# Nanobody mutations at a helical surface of SlmA

The target was the nucleoid occlusion factor SlmA from a Legionellales bacterium. The site was a largely helical surface mixing hydrophobic side chains with charged and polar ones. All structures and statements about binding here came from computation, and none from experiment.

Target sequence: MTHVPKLDRREQILMVLANELENNLGSPITTSSLASAIGFSEAALYRHFASKSQMFESLINFAEQSVFSSINNILKQEKNSVIQIQKITYLILTFSERNPGVTRVLIGDVLLGENKKLHARTAHFFERIETQIRQILREANLSDGPRPISNIDAITNQVLSYIEGKLSYFVRSTFIKKPTEHMDIQWEVMKKGFFR

Starting nanobody: EVQLQESGGGLVQAGGSLRLSCAASGRTFSIYGMGWFRQAPGKEREFVAEIRIYSDRTYYADSVKGRFTISRDNAKNTVYLQMNSLKPEDTAVYYCAARRFFAPDYDYWGQGTQVTVSS

A model of the two together, with the target as the first chain:
Amino acid sequence: MTHVPKLDRREQILMVLANELENNLGSPITTSSLASAIGFSEAALYRHFASKSQMFESLINFAEQSVFSSINNILKQEKNSVIQIQKITYLILTFSERNPGVTRVLIGDVLLGENKKLHARTAHFFERIETQIRQILREANLSDGPRPISNIDAITNQVLSYIEGKLSYFVRSTFIKKPTEHMDIQWEVMKKGFFR
Amino acid sequence: EVQLQESGGGLVQAGGSLRLSCAASGRTFSIYGMGWFRQAPGKEREFVAEIRIYSDRTYYADSVKGRFTISRDNAKNTVYLQMNSLKPEDTAVYYCAARRFFAPDYDYWGQGTQVTVSS
């Protein structure tokens, strides 16, 4: 397979973009500054990405592929719905904690002035998580295991709000307040209200 | 496609120091983070430290914070683990590991190097 070198270079560009986002809070990232950080000319950068907006979109796409691959593995290995939601929540918080620059993009921190399509792309990422959690809860409602309370949509919304709040505070605190902090205790409290 | 080779293990007395090295070769441009795991006899493999290749951000297990320092040499594609104030419970096989961008788990592993801390 000989096309791996081009894909690897796109990954390298995105890795450096993620690192620059993580390290340059409050500073704009331009294609010129990114090219300099990588050691490429801008022309070399443009051979792989037509625009900064395309780089951000590609970063979101890679994040989505990684997160949902891991979610699928959780669903295969774990059959208890309560534990599935706990593991998925922990996965997303851990992903964010280990990828601060990507987290800035996902919560819209660096997208002021970007087109509405890019903003909608970040919303879609969280909508997929929402859909997955709702599906788990619907299946739990039909099983012999722990059953959710009657308002599945409210539970789903509260899980999403928890995730987004943790991610937002992580970025707002300049990556000091880790998303996973206190999660074990917080989950124990929340699940008492979610399941009968 | 990425090969990792550890060196620097050995026997050391409690309170002593060792410096582990991990040289990466092959398709190293795809590596996002490199780090160290260890496995003591009869125990599960555990995370020790990681360094991001492009940012120098570091991550440590609580059990080694303040005693171990991870660093890198970009020119040689090499990561170092400086282990100070060694204790008998640090005795383990130490594995170098690397992960690609967005990977939730480490994709590449070295063969391991033995560190033995004697009283």

Numbering is sequential along each chain and follows no antibody scheme. Every mutation was made in the nanobody, on the best design so far, called the incumbent. Target residues are marked as SlmA's.

## 1. Positions 29 and 59

The first trial paired p.Phe29Leu in CDR1 with p.Tyr59His in CDR2. Phe29 had rested against SlmA Asp8, while Tyr59 only grazed SlmA Glu22. The variant underperformed the starting design in silico. It yielded no reliable pose, and the modest original contacts did not explain why.

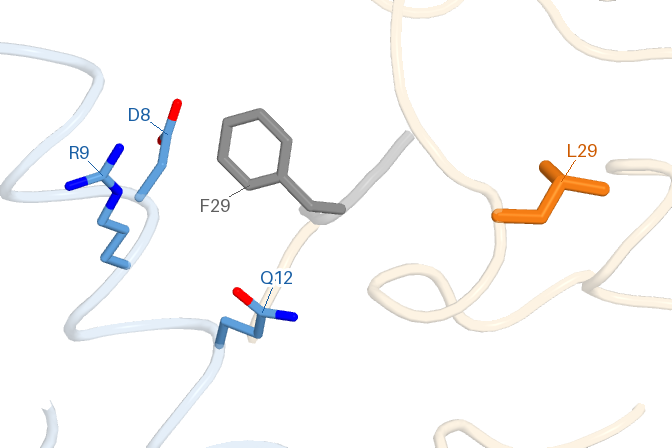
The p.Phe29Leu mutation is overlaid on the earlier pose near SlmA Asp8, Arg9 and Gln12, with the old side chain gray, the new one orange and target residues blue. In every panel, a dashed line is a polar contact in that particular model; the discussion ignores those that don't recur across predictions.

## 2. Positions 31 and 102

Next came p.Ile31Val and p.Phe102Asp. Ile31 had brushed SlmA Met15. Phe102, in CDR3, had packed against SlmA Leu59, Phe62, Ala63, Phe95 and Val102, its backbone hydrogen-bonded to SlmA Ser66.

This pair underperformed heavily in silico. No dependable pose emerged, plausibly because burying a carboxylate among hydrophobic residues is costly.

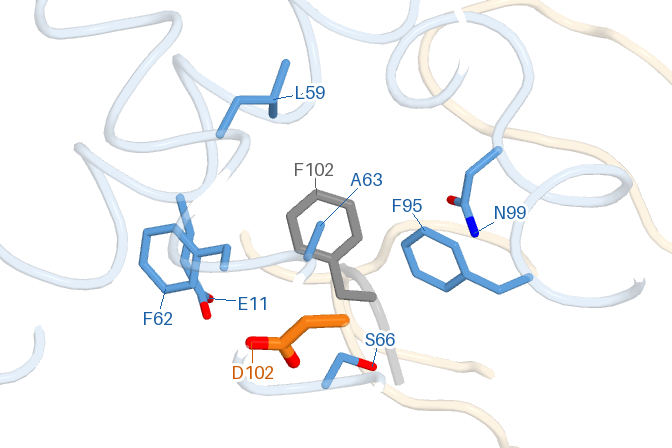
The p.Phe102Asp mutation is overlaid on the earlier pose beside SlmA Leu59, Phe62 and Phe95.

## 3. Positions 102 and 104

The mutation p.Phe102Leu altered the same hydrophobic contact, while p.Pro104Thr replaced a CDR3 proline that skimmed SlmA Ser66 and Ser70. The variant outperformed the incumbent in silico by a wide margin, and both mutations were carried forward.

Leu102 kept the backbone bond and most of the packing, exchanging SlmA Leu59 for Asn99. Thr104 hydrogen-bonded to SlmA Ser70 and packed against SlmA Leu91. Its hydroxyl and methyl groups probably suited this mixed surface, although neither mutation was tested alone.

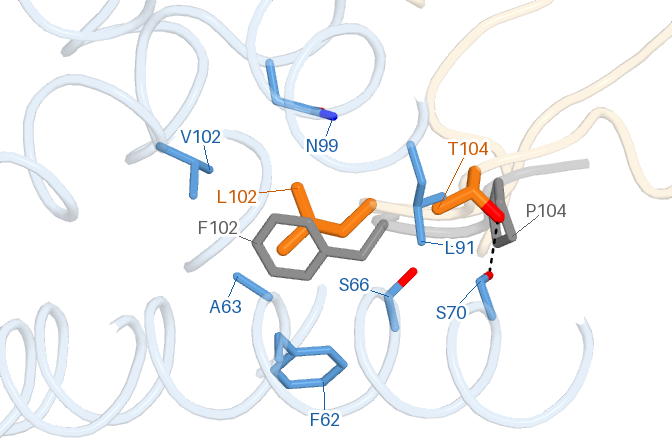
The p.Phe102Leu and p.Pro104Thr mutations appear with SlmA Phe62, Ser66, Ser70 and Leu91.

## 4. Positions 101 and 106

Both p.Phe101His and p.Tyr106Asp lay in CDR3. Phe101 had contacted SlmA Glu11, Leu14, Met15, Ala18, Leu59 and Phe62, and Tyr106 had hydrogen-bonded to SlmA Arg98.

In silico, the variant greatly underperformed. His101 retained only SlmA Met15 and Phe62. Asp106 formed a salt bridge with SlmA Arg98, but this apparently could not offset the lost hydrophobic packing.

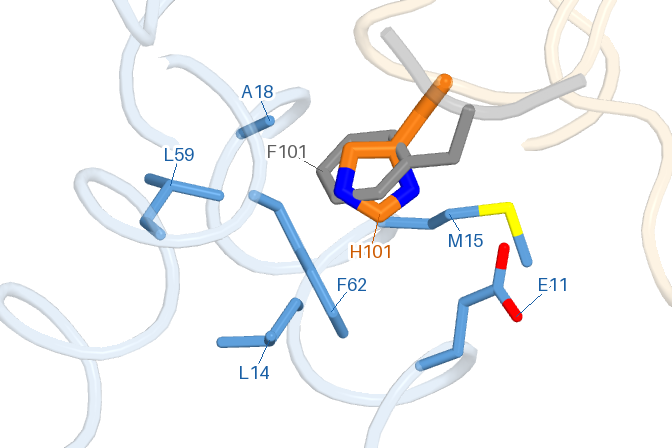
The p.Phe101His mutation is shown among SlmA Leu14, Met15, Ala18 and Phe62.

## 5. Positions 102 and 104

This trial combined p.Leu102Trp with p.Thr104Ile, replacing the leucine seated by SlmA Phe62 and Phe95 and the threonine bonded to SlmA Ser70. The result underperformed in silico.

Trp102 packed only against SlmA Glu11 and Phe62, suggesting that it was too bulky for the leucine's niche. Ile104 contacted SlmA Val67, Leu91 and Phe95 but had no hydroxyl to offer SlmA Ser70.

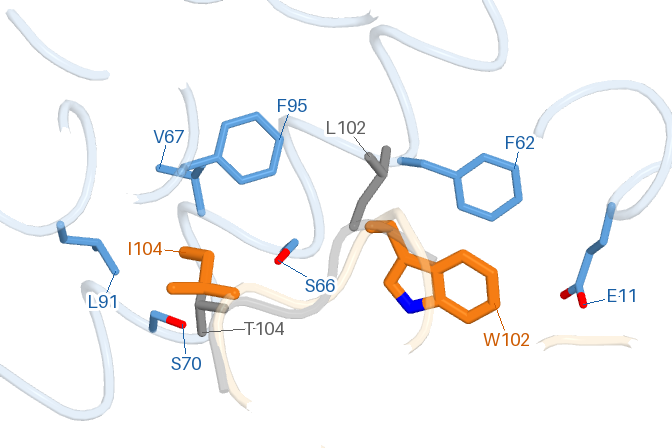
The p.Leu102Trp and p.Thr104Ile mutations appear with SlmA Glu11, Phe62, Ser70 and Leu91.

## 6. Positions 52, 99 and 104

Three mutations came together: p.Arg52Asn, p.Arg99Asp and p.Thr104Lys. Arg52, in CDR2, had formed a salt bridge with SlmA Glu22 and bonded to the backbone of SlmA Arg98. CDR3 Arg99 had sat near that similarly charged arginine, and Thr104 against SlmA Ser70 and Leu91.

The combination underperformed severely in silico. No credible pose was found. A lysine beside SlmA Leu91 may have been unfavorable, but the three effects could not be separated.

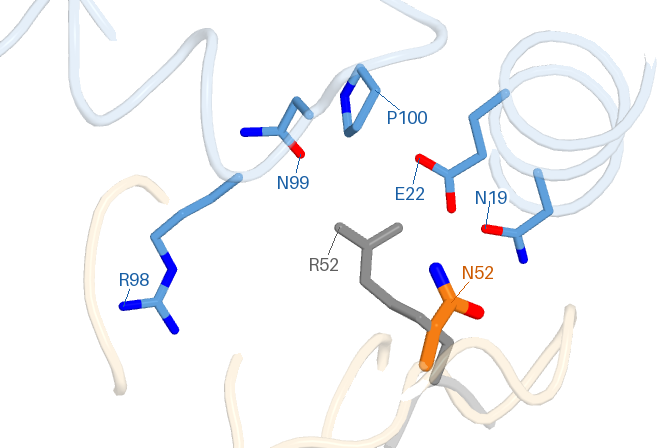
The p.Arg52Asn mutation is overlaid on the earlier pose near SlmA Glu22 and Arg98.

## 7. Positions 29 and 54

The mutations were p.Phe29Lys and p.Tyr54Ile. Phe29 had packed against SlmA Val4 and Asp8. CDR2 Tyr54 had hydrogen-bonded to SlmA Gln12 and covered SlmA Met15 and Val16.

The variant roughly matched the incumbent in silico and was not adopted. Lys29 merely brushed SlmA Leu7, and Ile54 kept only SlmA Met15. The lost contacts were perhaps dispensable, or offset by new ones such as Tyr59's bond to SlmA Glu22.

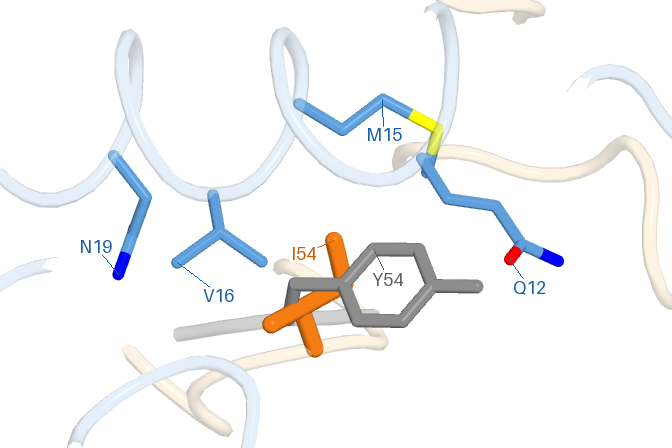
The p.Tyr54Ile mutation is shown with SlmA Gln12, Met15 and Val16.

## 8. Positions 54 and 59

Two hydroxyls were removed by p.Tyr54Phe and p.Tyr59Phe. Tyr54 had bonded to SlmA Gln12, whereas Tyr59 had lightly touched SlmA Glu22, Arg98 and Pro100. This design underperformed in silico.

Phe54 packed only against SlmA Met15, and Phe59 against SlmA Arg98. Since Ile54 had also lost the bond to SlmA Gln12 without a net penalty, position 59 was a plausible, unproven cause.

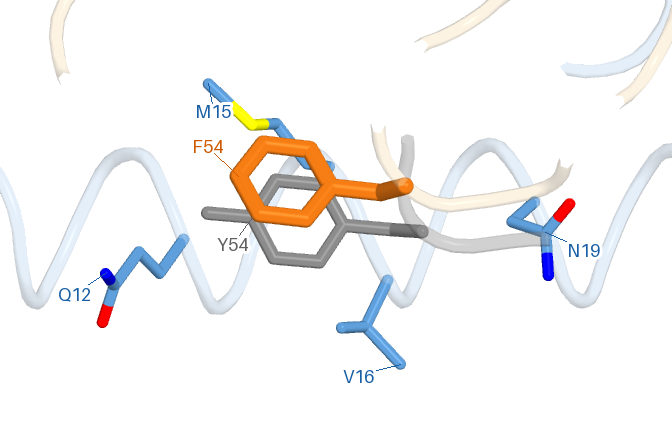
The p.Tyr54Phe mutation appears beside SlmA Gln12, Met15 and Val16.

## 9. Positions 29 and 52

Here p.Phe29Val accompanied p.Arg52Asn, changing the ring against SlmA Val4 and Asp8 and the arginine engaging SlmA Glu22 and Arg98. The pair outperformed the incumbent in silico, and both mutations were kept.

Val29 packed against SlmA Leu7, while Asn52 made no stable contact. Nanobody Ser55 now hydrogen-bonded to SlmA Glu22, and Tyr59 to the backbone of SlmA Glu97, which may have compensated for the missing arginine.

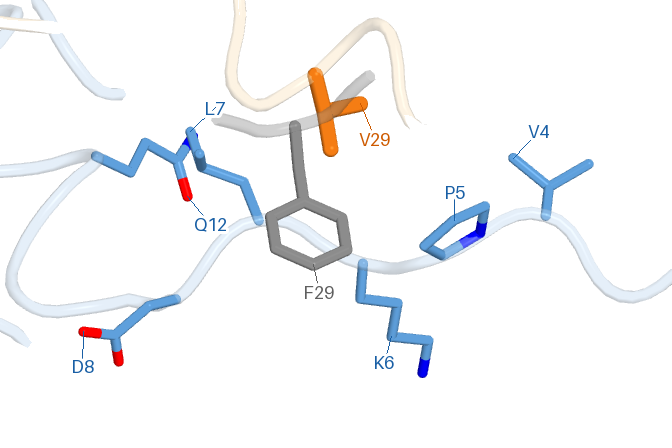
The p.Phe29Val mutation is shown with SlmA Val4, Leu7 and Asp8.

## 10. Positions 32 and 57

The trial joined p.Tyr32Phe in CDR1 to p.Arg57Tyr in CDR2. Tyr32 had packed against SlmA Met15, and Arg57 against SlmA Glu22 and Pro100, forming a salt bridge with the glutamate.

In silico the variant underperformed by a large margin. Phe32 kept its packing, while Tyr57 bonded to SlmA Lys178. With Arg52 already gone, neither arginine remained to pair with SlmA Glu22, a likely cost.

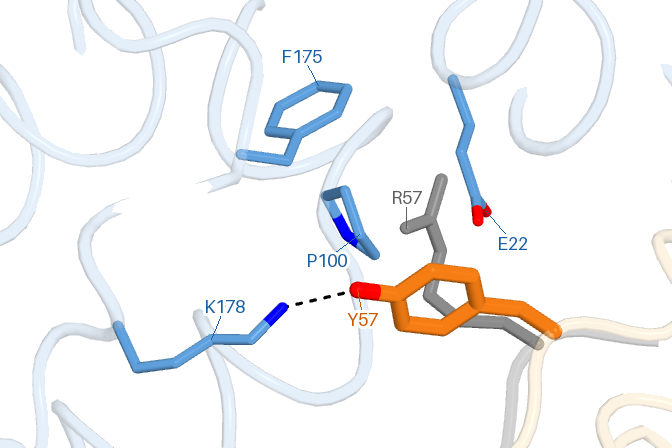
The p.Arg57Tyr mutation appears with SlmA Glu22, Pro100 and Lys178.

## 11. Positions 59, 101 and 104

The set comprised p.Tyr59Trp, p.Phe101Val and p.Thr104Leu. Tyr59 had contacted SlmA Glu97 and Arg98; Phe101, SlmA Leu14, Met15, Ala18 and Leu59; and Thr104, SlmA Ser66, Ser70 and Leu91.

It strongly underperformed in silico. Trp59 kept the same partners, but Val101 reached only SlmA Glu11 and Met15, and Leu104 lost the bond to SlmA Ser70. Both CDR3 losses probably contributed.

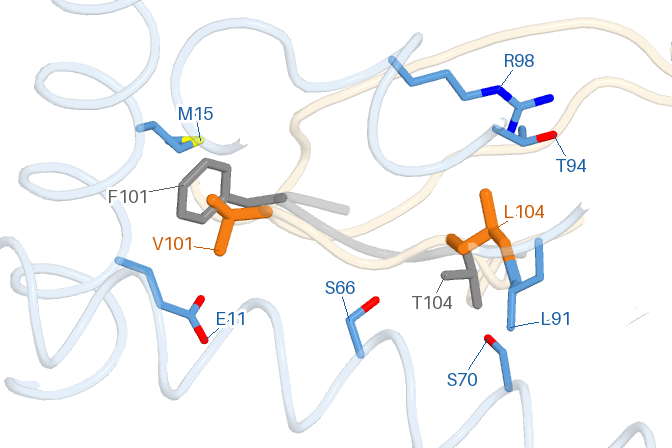
The p.Thr104Leu and p.Phe101Val mutations appear with SlmA Glu11, Met15, Ser70 and Leu91.

## 12. Positions 32, 54 and 101

With p.Tyr32Leu, p.Tyr54Gly and p.Phe101Leu, three aromatic rings that had packed against SlmA Met15 were replaced. Substantial underperformance followed in silico.

Leu32 and Gly54 made only glancing contacts, and Leu101 lost SlmA Ala18 and Leu59. Smaller side chains seemingly left this hydrophobic patch poorly covered.

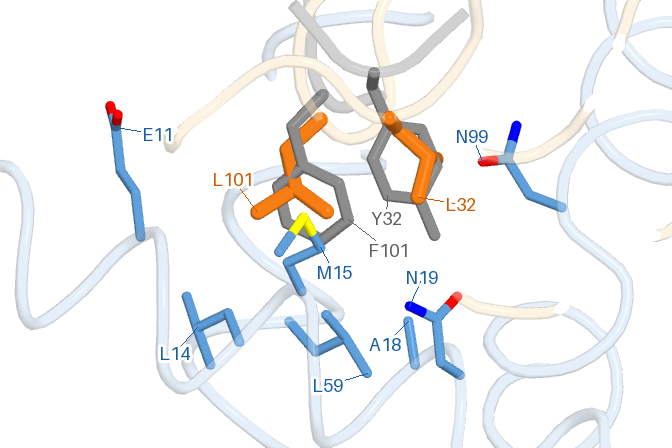
The p.Phe101Leu and p.Tyr32Leu mutations are shown around SlmA Leu14, Met15, Ala18 and Asn19.

## 13. Positions 55 and 102

The mutations p.Ser55Thr and p.Leu102Lys replaced the CDR2 serine bonded to SlmA Glu22 and the leucine against SlmA Phe62, Phe95, Asn99 and Val102. The design underperformed drastically in silico. As with aspartate at 102, no trustworthy pose resulted, suggesting that this niche disfavored either charge.

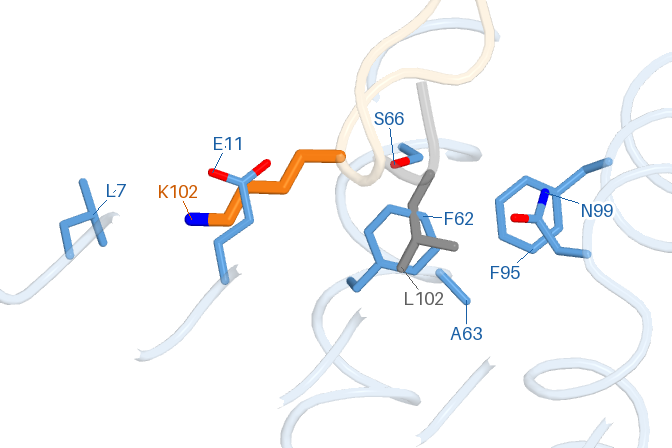
The p.Leu102Lys mutation is overlaid on the earlier pose near SlmA Phe62 and Phe95.

## 14. Positions 29 and 57

This trial paired p.Val29Trp with p.Arg57Asn. Val29 had touched SlmA Leu7, and Arg57 had engaged SlmA Glu22 and Pro100. The incumbent stayed, as the variant underperformed in silico.

Trp29 packed against SlmA Pro5 and Asp8. Asn57 offered SlmA Glu22 a neutral hydrogen bond, probably a poor substitute for the salt bridge, and Tyr59 lost SlmA Glu97.

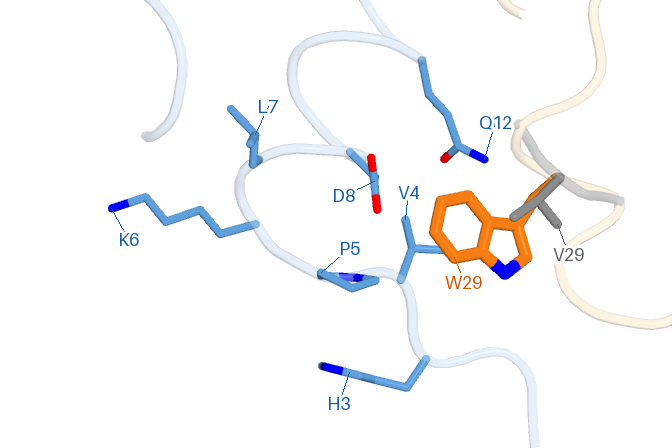
The p.Val29Trp mutation appears with SlmA Pro5, Leu7 and Asp8.

## 15. Positions 52, 57 and 106

The mutations were p.Asn52Arg, p.Arg57Tyr and p.Tyr106Arg. Neither Asn52 nor Tyr106 had held a stable contact, while Arg57 had supplied the salt bridge to SlmA Glu22. The variant outperformed the incumbent in silico, and all three were retained.

The pose shifted. Arg52 paired with SlmA Glu22 and bonded to SlmA Asn19. Tyr57 packed against SlmA Asn19, Glu20 and Asn23 and hydrogen-bonded to SlmA Glu20 and Asn24. Arg106 made no lasting contact. Unlike in trial 10, an arginine still served the glutamate, which may explain why Tyr57 was now accommodated.

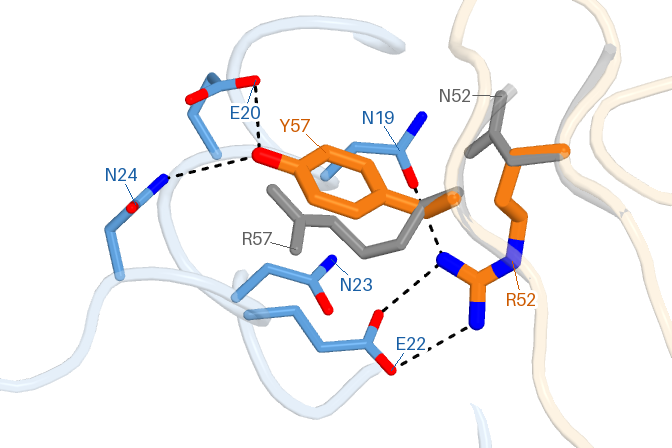
The p.Arg57Tyr and p.Asn52Arg mutations appear with SlmA Asn19, Glu20, Glu22 and Asn24, the old binder overlaid on the new pose.

## The resulting design and the preferences of SlmA

The design from trial 15 was the best overall. It had a confidently predicted interface and far outperformed the start in silico, differing by p.Phe29Val, p.Arg57Tyr, p.Phe102Leu, p.Pro104Thr and p.Tyr106Arg.

Final nanobody: EVQLQESGGGLVQAGGSLRLSCAASGRTVSIYGMGWFRQAPGKEREFVAEIRIYSDYTYYADSVKGRFTISRDNAKNTVYLQMNSLKPEDTAVYYCAARRFLATDRDYWGQGTQVTVSS

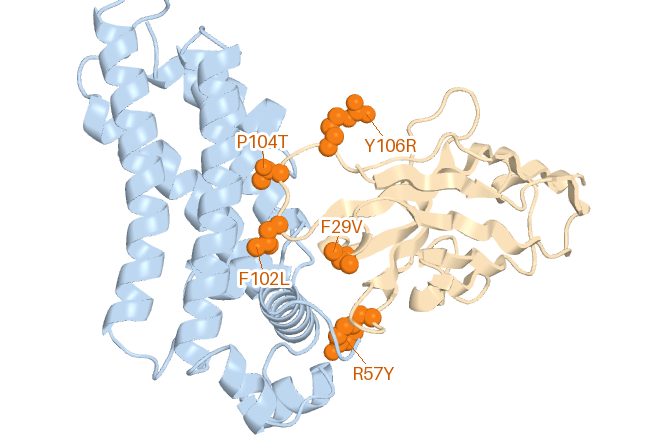
The final complex shows SlmA in pale blue and the nanobody in pale orange, with side chains that differ from the start as orange spheres.

Although mutations were always tested in combination, the predictions consistently favored a hydrophobic CDR3 core. It comprised phenylalanine at 101 against SlmA Leu14, Met15, Ala18 and Leu59, leucine at 102 against SlmA Phe62 and Phe95, and threonine at 104 linking SlmA Ser70 and Leu91. Around it, they favored an arginine at 52 or 57 for SlmA Glu22, with the best design combining Arg52 and Tyr57. Tyrosines at 32 and 59 added hydrogen bonds to SlmA Asn19 and Asn23, while positions 29 and 54 appeared more tolerant.

The predictions argued against charge or excess bulk at 102, smaller or polar residues at 101, losing the hydroxyl at 104, removing all the rings around SlmA Met15 together, and leaving SlmA Glu22 without an arginine partner.